User: The target is the C-deglycosylation enzyme beta subunit from Microbacteriaceae.

Target sequence: MTRPELLLGPDAAVAGPGGLEVRIRQPWYRSLPLTSVLGVTVAIDGEDVPADAIRLRVNGRSRTFDELAEVWDEVWFIQDEGAVEIAGVERAAGDDVDVSVEIELRFPYIIIDGVGPLTRRTDARRTLSVQENRP

Starting nanobody, numbered sequentially: ELQLVESGGGLVQAGGSLTVSCAASGSGFQILLMGWSRQAPGKERELVAEIINNGMTYYADTVKGRFTISRDNAKNTLYLQMNSLKPEDTAMYYCAAFVYDLRTGEVPDYWGQGTQVTVSG

Computed backbone of the complex, before any changes:
Amino acid sequence: MTRPELLLGPDAAVAGPGGLEVRIRQPWYRSLPLTSVLGVTVAIDGEDVPADAIRLRVNGRSRTFDELAEVWDEVWFIQDEGAVEIAGVERAAGDDVDVSVEIELRFPYIIIDGVGPLTRRTDARRTLSVQENRP
Amino acid sequence: ELQLVESGGGLVQAGGSLTVSCAASGSGFQILLMGWSRQAPGKERELVAEIINNGMTYYADTVKGRFTISRDNAKNTLYLQMNSLKPEDTAMYYCAAFVYDLRTGEVPDYWGQGTQVTVSG
């Protein structure tokens, strides 16, 4: 079963060097290959973030979702956070922000007859206090 | 619409065994996975075991080696065989399923009402 309570934690909003970051965890109980991360969408204070402003940092590397689709030899381990980097959105530590996030995952070992591998969208929304980024 | 009905809960002595069952009924869907979660008083619900439509299984570390999940596809019934039961296994056991809804293409979750398992020393 999915674990939507894991997706967006209470300290997930972080003031990063390139703009706001939203830390997420997989809403699942098994590690998935990076090619199974089909996309993340974000809205900040009710405004949708354009897809071209979003990168995901996992395993120490920031990538677009098109790039992630080519990373066949890496896994997003279930215990690791991903950082959703949002270019052009600046918030200061201590600010409150309304964050909505949705992740789409593919489950290559769960097959729907006549369709193919299961995909599932999981969403979460929180009002968060922006945390300081510590190098 | 899918309905899930658990049965087989009860009182059992520590070290004993018990099987709980979950009957699935309804039409218009493919069952993608089924599983058992449990909730003890004052605790959060935790995943115990799952079985995927391809037969792969998952077990929580706390039950691995003691519990066995299985599904009878002909009867559309999920089972959890619980051996070497401990007082810590006392909980309400819930059946759950991920399904593909053939009409909408959505993947909703369904939950049963639960069956109580009580393990006494």

Model: All structures and outcomes here are computed predictions rather than measurements.

User: What does M56F+T57D do in the binder's CDR2?

Model: It comes out behind the starting design in the prediction. M56 rests against target Y109, and the backbone of T57 hydrogen-bonds to target R30. Neither replacement keeps a steady contact, so either loss could matter.

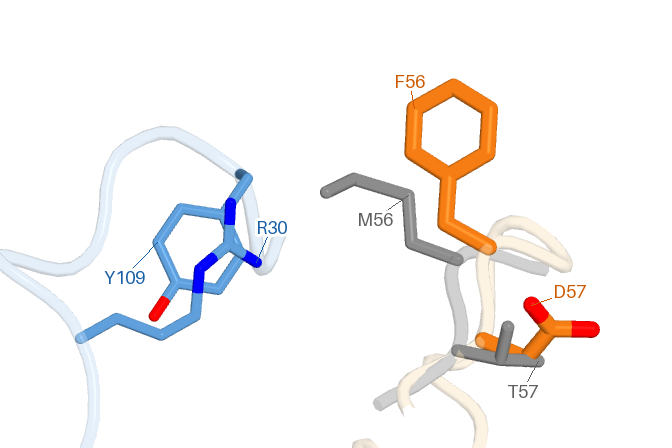
M56F+T57D near target R30 and Y109, with old side chains gray, new ones orange and target residues blue. The close-ups each come from a single predicted structure, whose polar contacts are dashed; some don't hold up in repeat predictions, and the text doesn't count them.

User: And Q30L+A96T?

Model: This variant is far inferior by the score. Q30 in CDR1 hydrogen-bonds to the backbone of target D113, while A96 in CDR3 touches target M1. Leucine lacks a polar side chain and threonine adds bulk, but the variant cannot be placed reliably, leaving the cause uncertain.

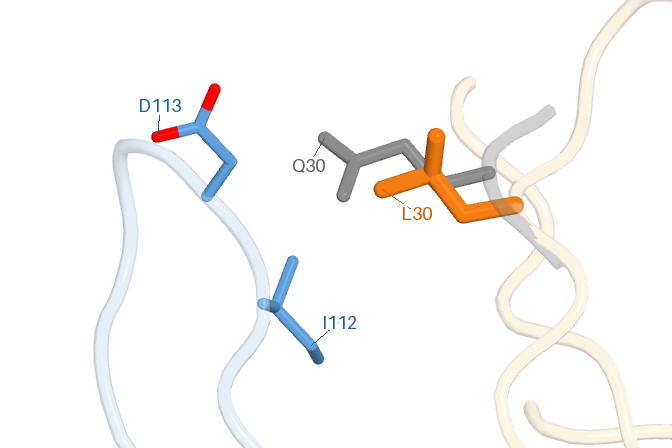
Q30L beside target I112 and D113.

User: What about I52L in CDR2?

Model: It falls behind in the prediction. I52 lies against target Y109 and I110, and with leucine no dependable binding arrangement emerges. The two are the same size, so the position of the side-chain branch may matter.

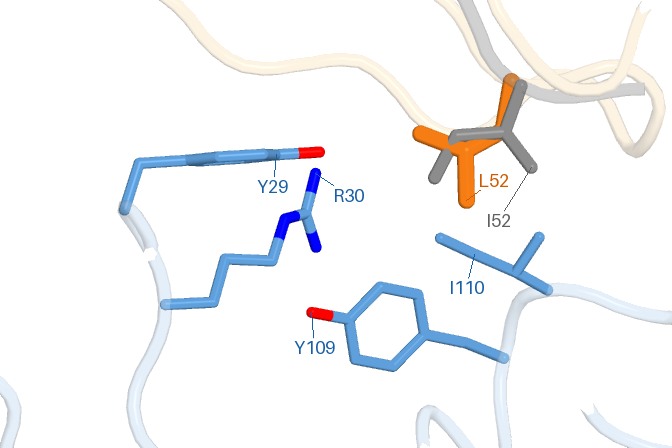
I52L with target Y29, R30, Y109 and I110.

User: How does E50V+Y100F fare?

Model: It is about level by the score, so the starting design stays. In CDR2, V50 still touches target Y29 but loses glutamate's hydrogen bonds to that residue and the target M1 backbone. In CDR3, F100 preserves contact with target I112 and V115. Binder N54, T57 and V107 also lose hydrogen bonds, so the contacts do not explain the tie.

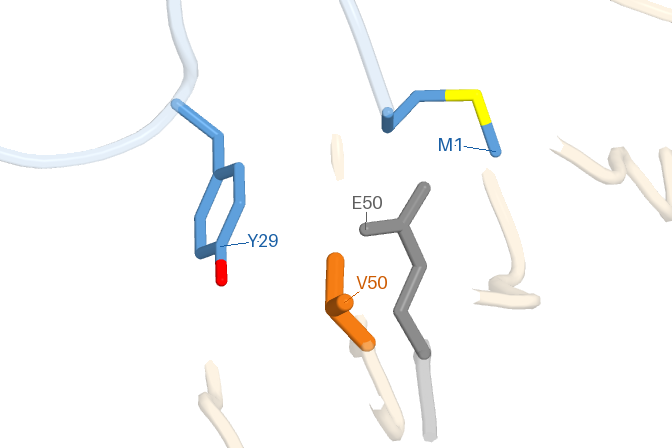
E50V beside target M1 and Y29.

User: What happens with L32D in CDR1?

Model: The prediction puts it far behind. L32 nestles against target I112 and L118, whereas the variant has no reliable placement. A charged aspartate probably suits that hydrophobic patch poorly, since burying it means stripping away water.

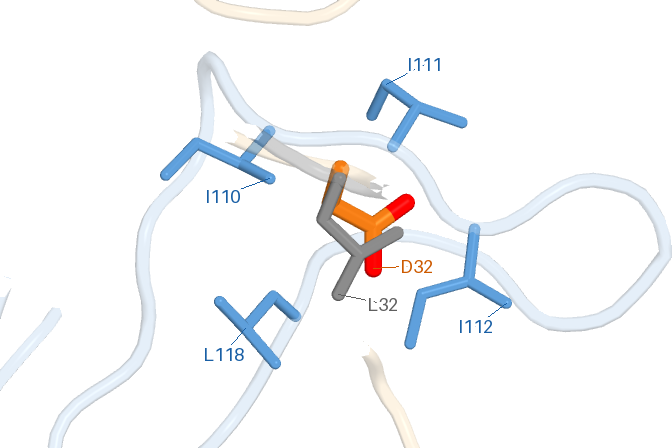
L32D laid onto the earlier design's pose, near target I110, I111, I112 and L118.

User: And N53K+T57I in CDR2?

Model: This is superior by the score and becomes the best design so far. K53 keeps asparagine's hydrogen bond to the target I111 backbone and adds a salt bridge to target D113. I57 bonds to target R30 through its backbone, as threonine did. The new charge pair may help, but neither mutation is tested alone.

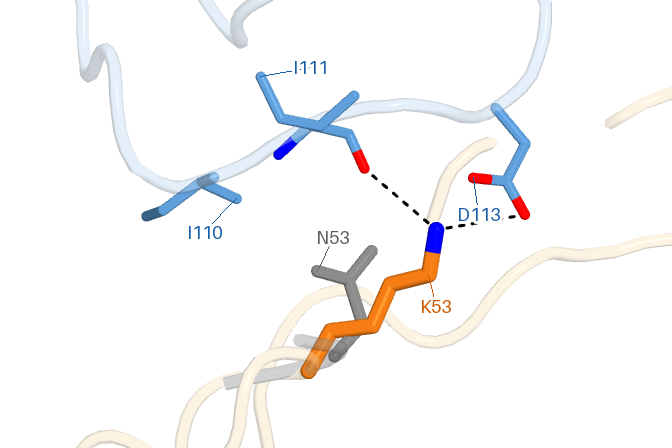
N53K with target I110, I111 and D113.

User: What does F29Y+P108Y do?

Model: It comes out ahead in the prediction, and both mutations carry forward. Neither binder position, 29 in CDR1 or 108 in CDR3, steadily touches the target before or after, so direct contacts cannot explain the gain.

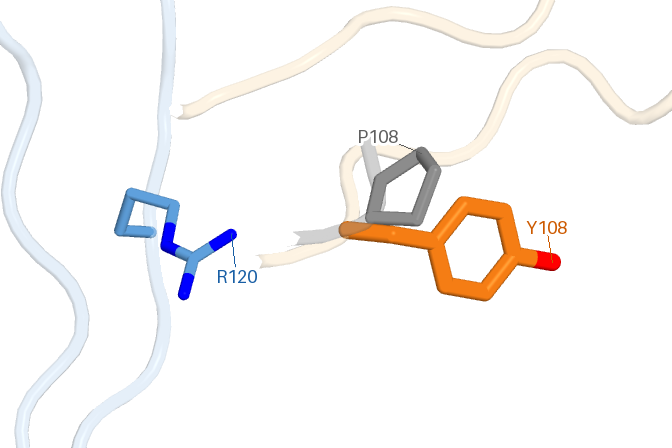
P108Y near target R120.

User: How about I57Q+Y108W?

Model: By the score, it is inferior to the best design so far. Q57 only grazes target R30, losing the backbone hydrogen bond, and binder W111 loses contact with target M1. Like the tyrosine, W108 makes no steady target contact. Either mutation could be responsible.

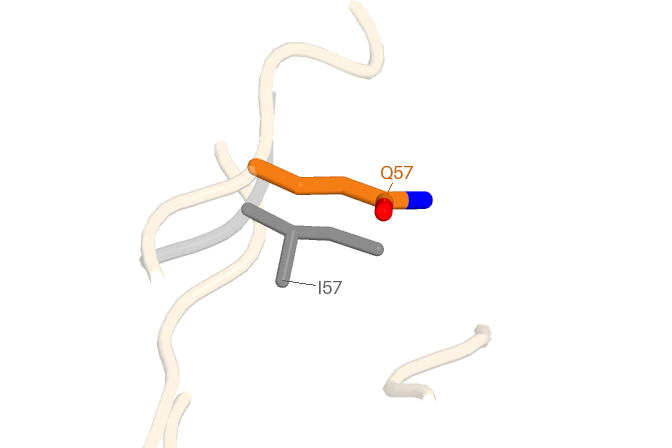
I57Q in the binder.

User: And Y58V+Y108K?

Model: That pair lands far behind in the prediction. Binder position 58 in CDR2 still touches target Y29, and 108 still has no steady partner. Valine may cover the target's ring less fully than tyrosine, though the contacts do not settle the cause.

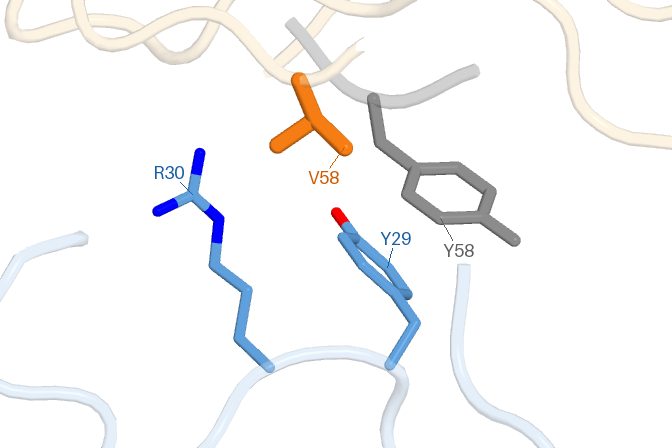
Y58V beside target Y29 and R30.

User: What does I52L do in the current design?

Model: Here it is far inferior by the score. Leucine keeps contact with target Y109 but loses I110, and binder K53 and N54 lose their hydrogen bonds to the target backbone. Binder L32 now reaches target I110, while binder L33 replaces E50 against target M1. Isoleucine's shape seems to help seat CDR2.

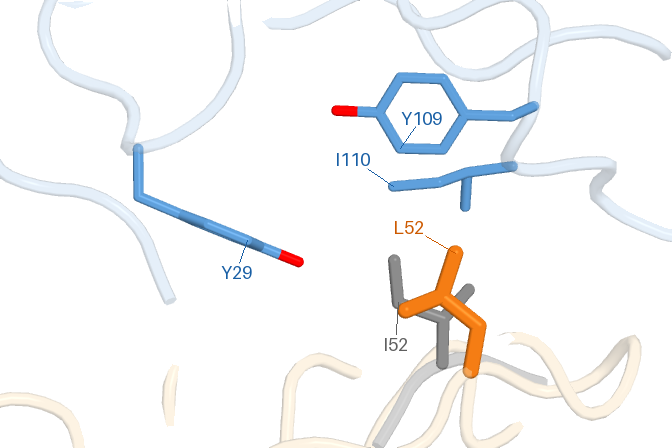
I52L with target Y29, Y109 and I110.

User: What about Y100I?

Model: It comes out far behind in the prediction. Y100 lies against target I112 and V115, but the isoleucine variant finds no trustworthy placement. Being hydrophobic is apparently not enough here.

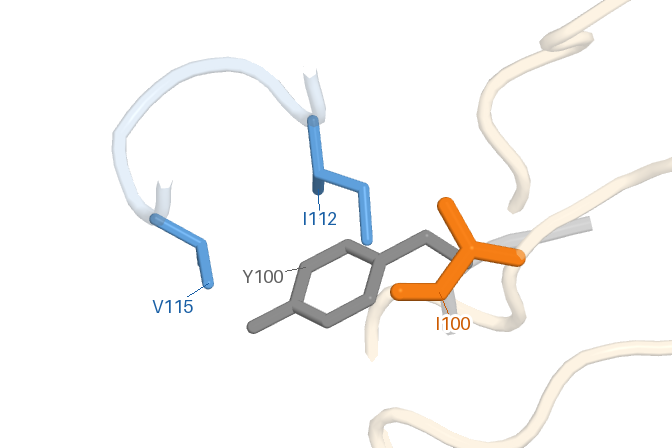
Y100I near target I112 and V115.

User: How does M56F+D109S compare?

Model: It is inferior by the score. F56 retains methionine's contacts with target R30 and Y109, although binder I57 loses its bond to R30. In CDR3, D109 touches target M1 and forms a salt bridge with target R120, while the short, neutral serine only brushes them. Losing that charge pair may contribute, but M56F could too.

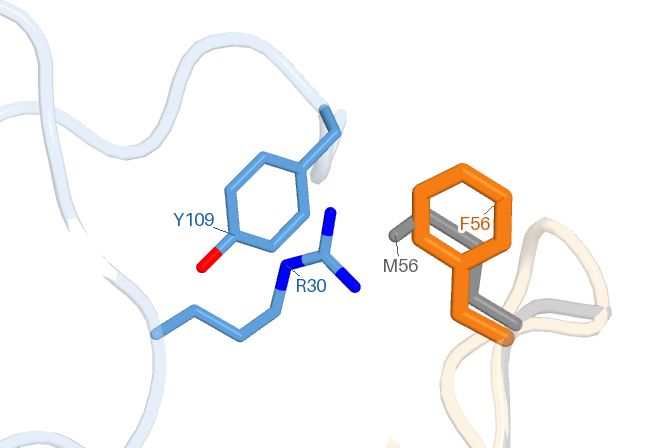
M56F beside target R30 and Y109.

User: And Y100F alone?

Model: The prediction is essentially unchanged, and Y100 stays. Both rings contact target I112 and V115. Together with Y100I, this suggests that the broad aromatic ring matters and the hydroxyl is dispensable.

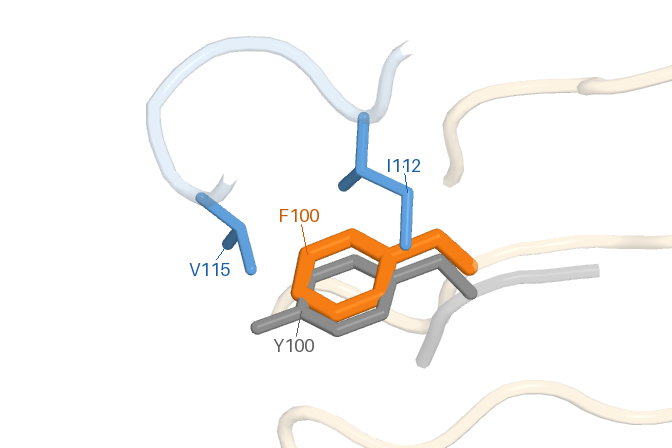
Y100F near target I112 and V115.

User: What happens with F98T in CDR3?

Model: It comes out ahead in the prediction, becoming the best design so far. F98 contacts target M1, T2, W28, L118 and R120, whereas threonine only skims M1 and R120. Binder L33 now rests against target M1 in place of E50. The ring may have crowded this spot, but the contacts alone do not explain the gain.

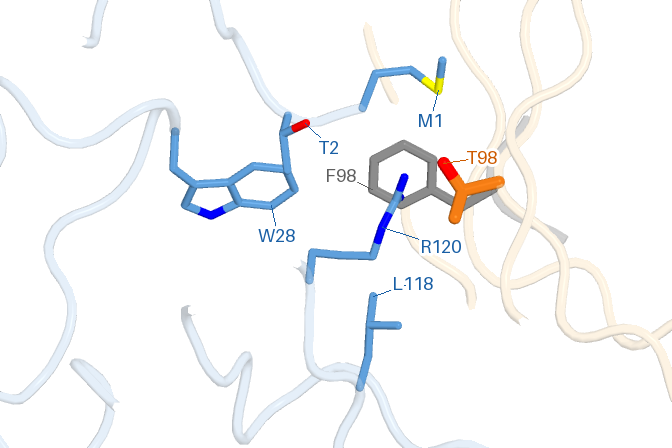
F98T among target M1, T2, W28, L118 and R120.

User: How about L32V+L33E in CDR1?

Model: This variant is far inferior by the score. The shorter V32 trades target I112 and L118 for I110. E33 swaps leucine's nonpolar contact with target M1 for a hydrogen bond to its backbone, and binder E50 settles against M1 again. Lost hydrophobic coverage at either position is a plausible cause.

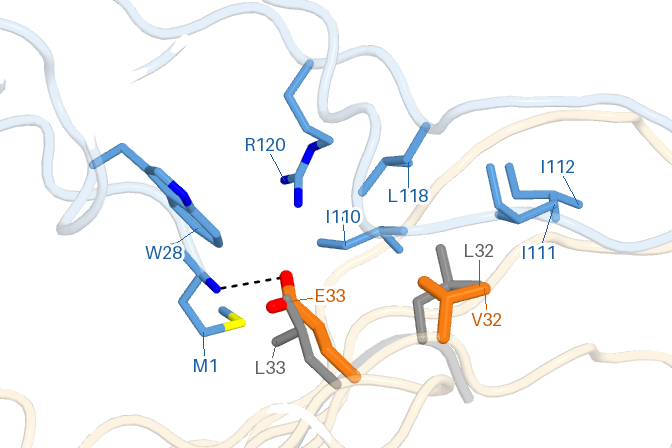
L32V+L33E with nearby target residues, including M1, I110, I112 and L118.

User: And K53N+E106V?

Model: It roughly ties in the prediction and is not kept. N53 retains the hydrogen bond to target I111 but gives up the salt bridge to target D113. Binder position 106 in CDR3 has no steady contact either way. The salt bridge may therefore matter little, unless E106V offsets its loss.

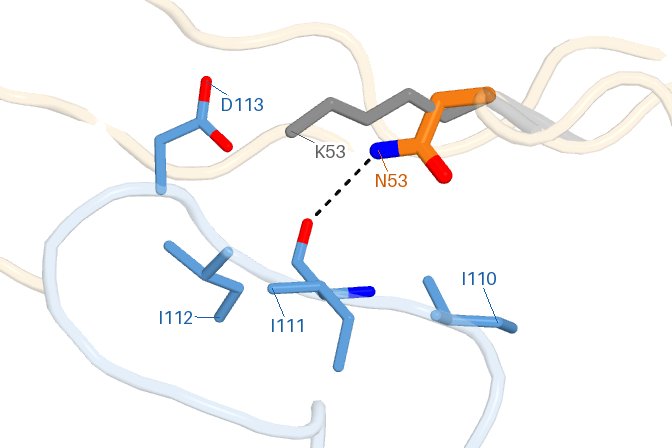
K53N with target I110, I111, I112 and D113.

User: Which design is best overall?

Model: The one carrying F29Y+N53K+T57I+F98T+P108Y. It is far superior to the start by the score, and its interface is confidently predicted.

Final sequence: ELQLVESGGGLVQAGGSLTVSCAASGSGYQILLMGWSRQAPGKERELVAEIIKNGMIYYADTVKGRFTISRDNAKNTLYLQMNSLKPEDTAMYYCAATVYDLRTGEVYDYWGQGTQVTVSG

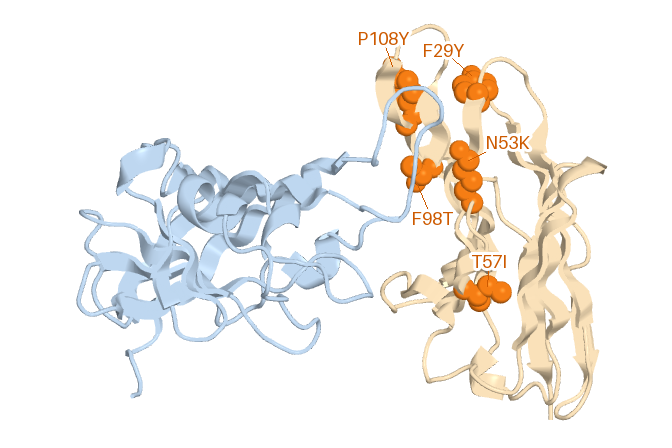
The final complex, with the target pale blue, the binder pale orange and side chains that differ from the start as orange spheres.

User: What does this target want from a binder?

Model: The predictions favor well-fitted nonpolar side chains along the target loop from Y109 to L118: leucine at binder position 32, isoleucine at 52, and tyrosine or phenylalanine at 100. Polar binder residues Q30, K53 and N54 hydrogen-bond to that loop's backbone.

The favored design also sets binder M56 and Y58 against target R30 and Y29, binder L33 against target M1, and acidic binder D109 opposite target R120, though these positions change only in paired mutations. At binder position 98, small threonine is preferred to phenylalanine despite touching less.

The predictions argue against aspartate at 32, leucine at 52 and isoleucine at 100, where even a swap of similar size or hydrophobicity can be costly.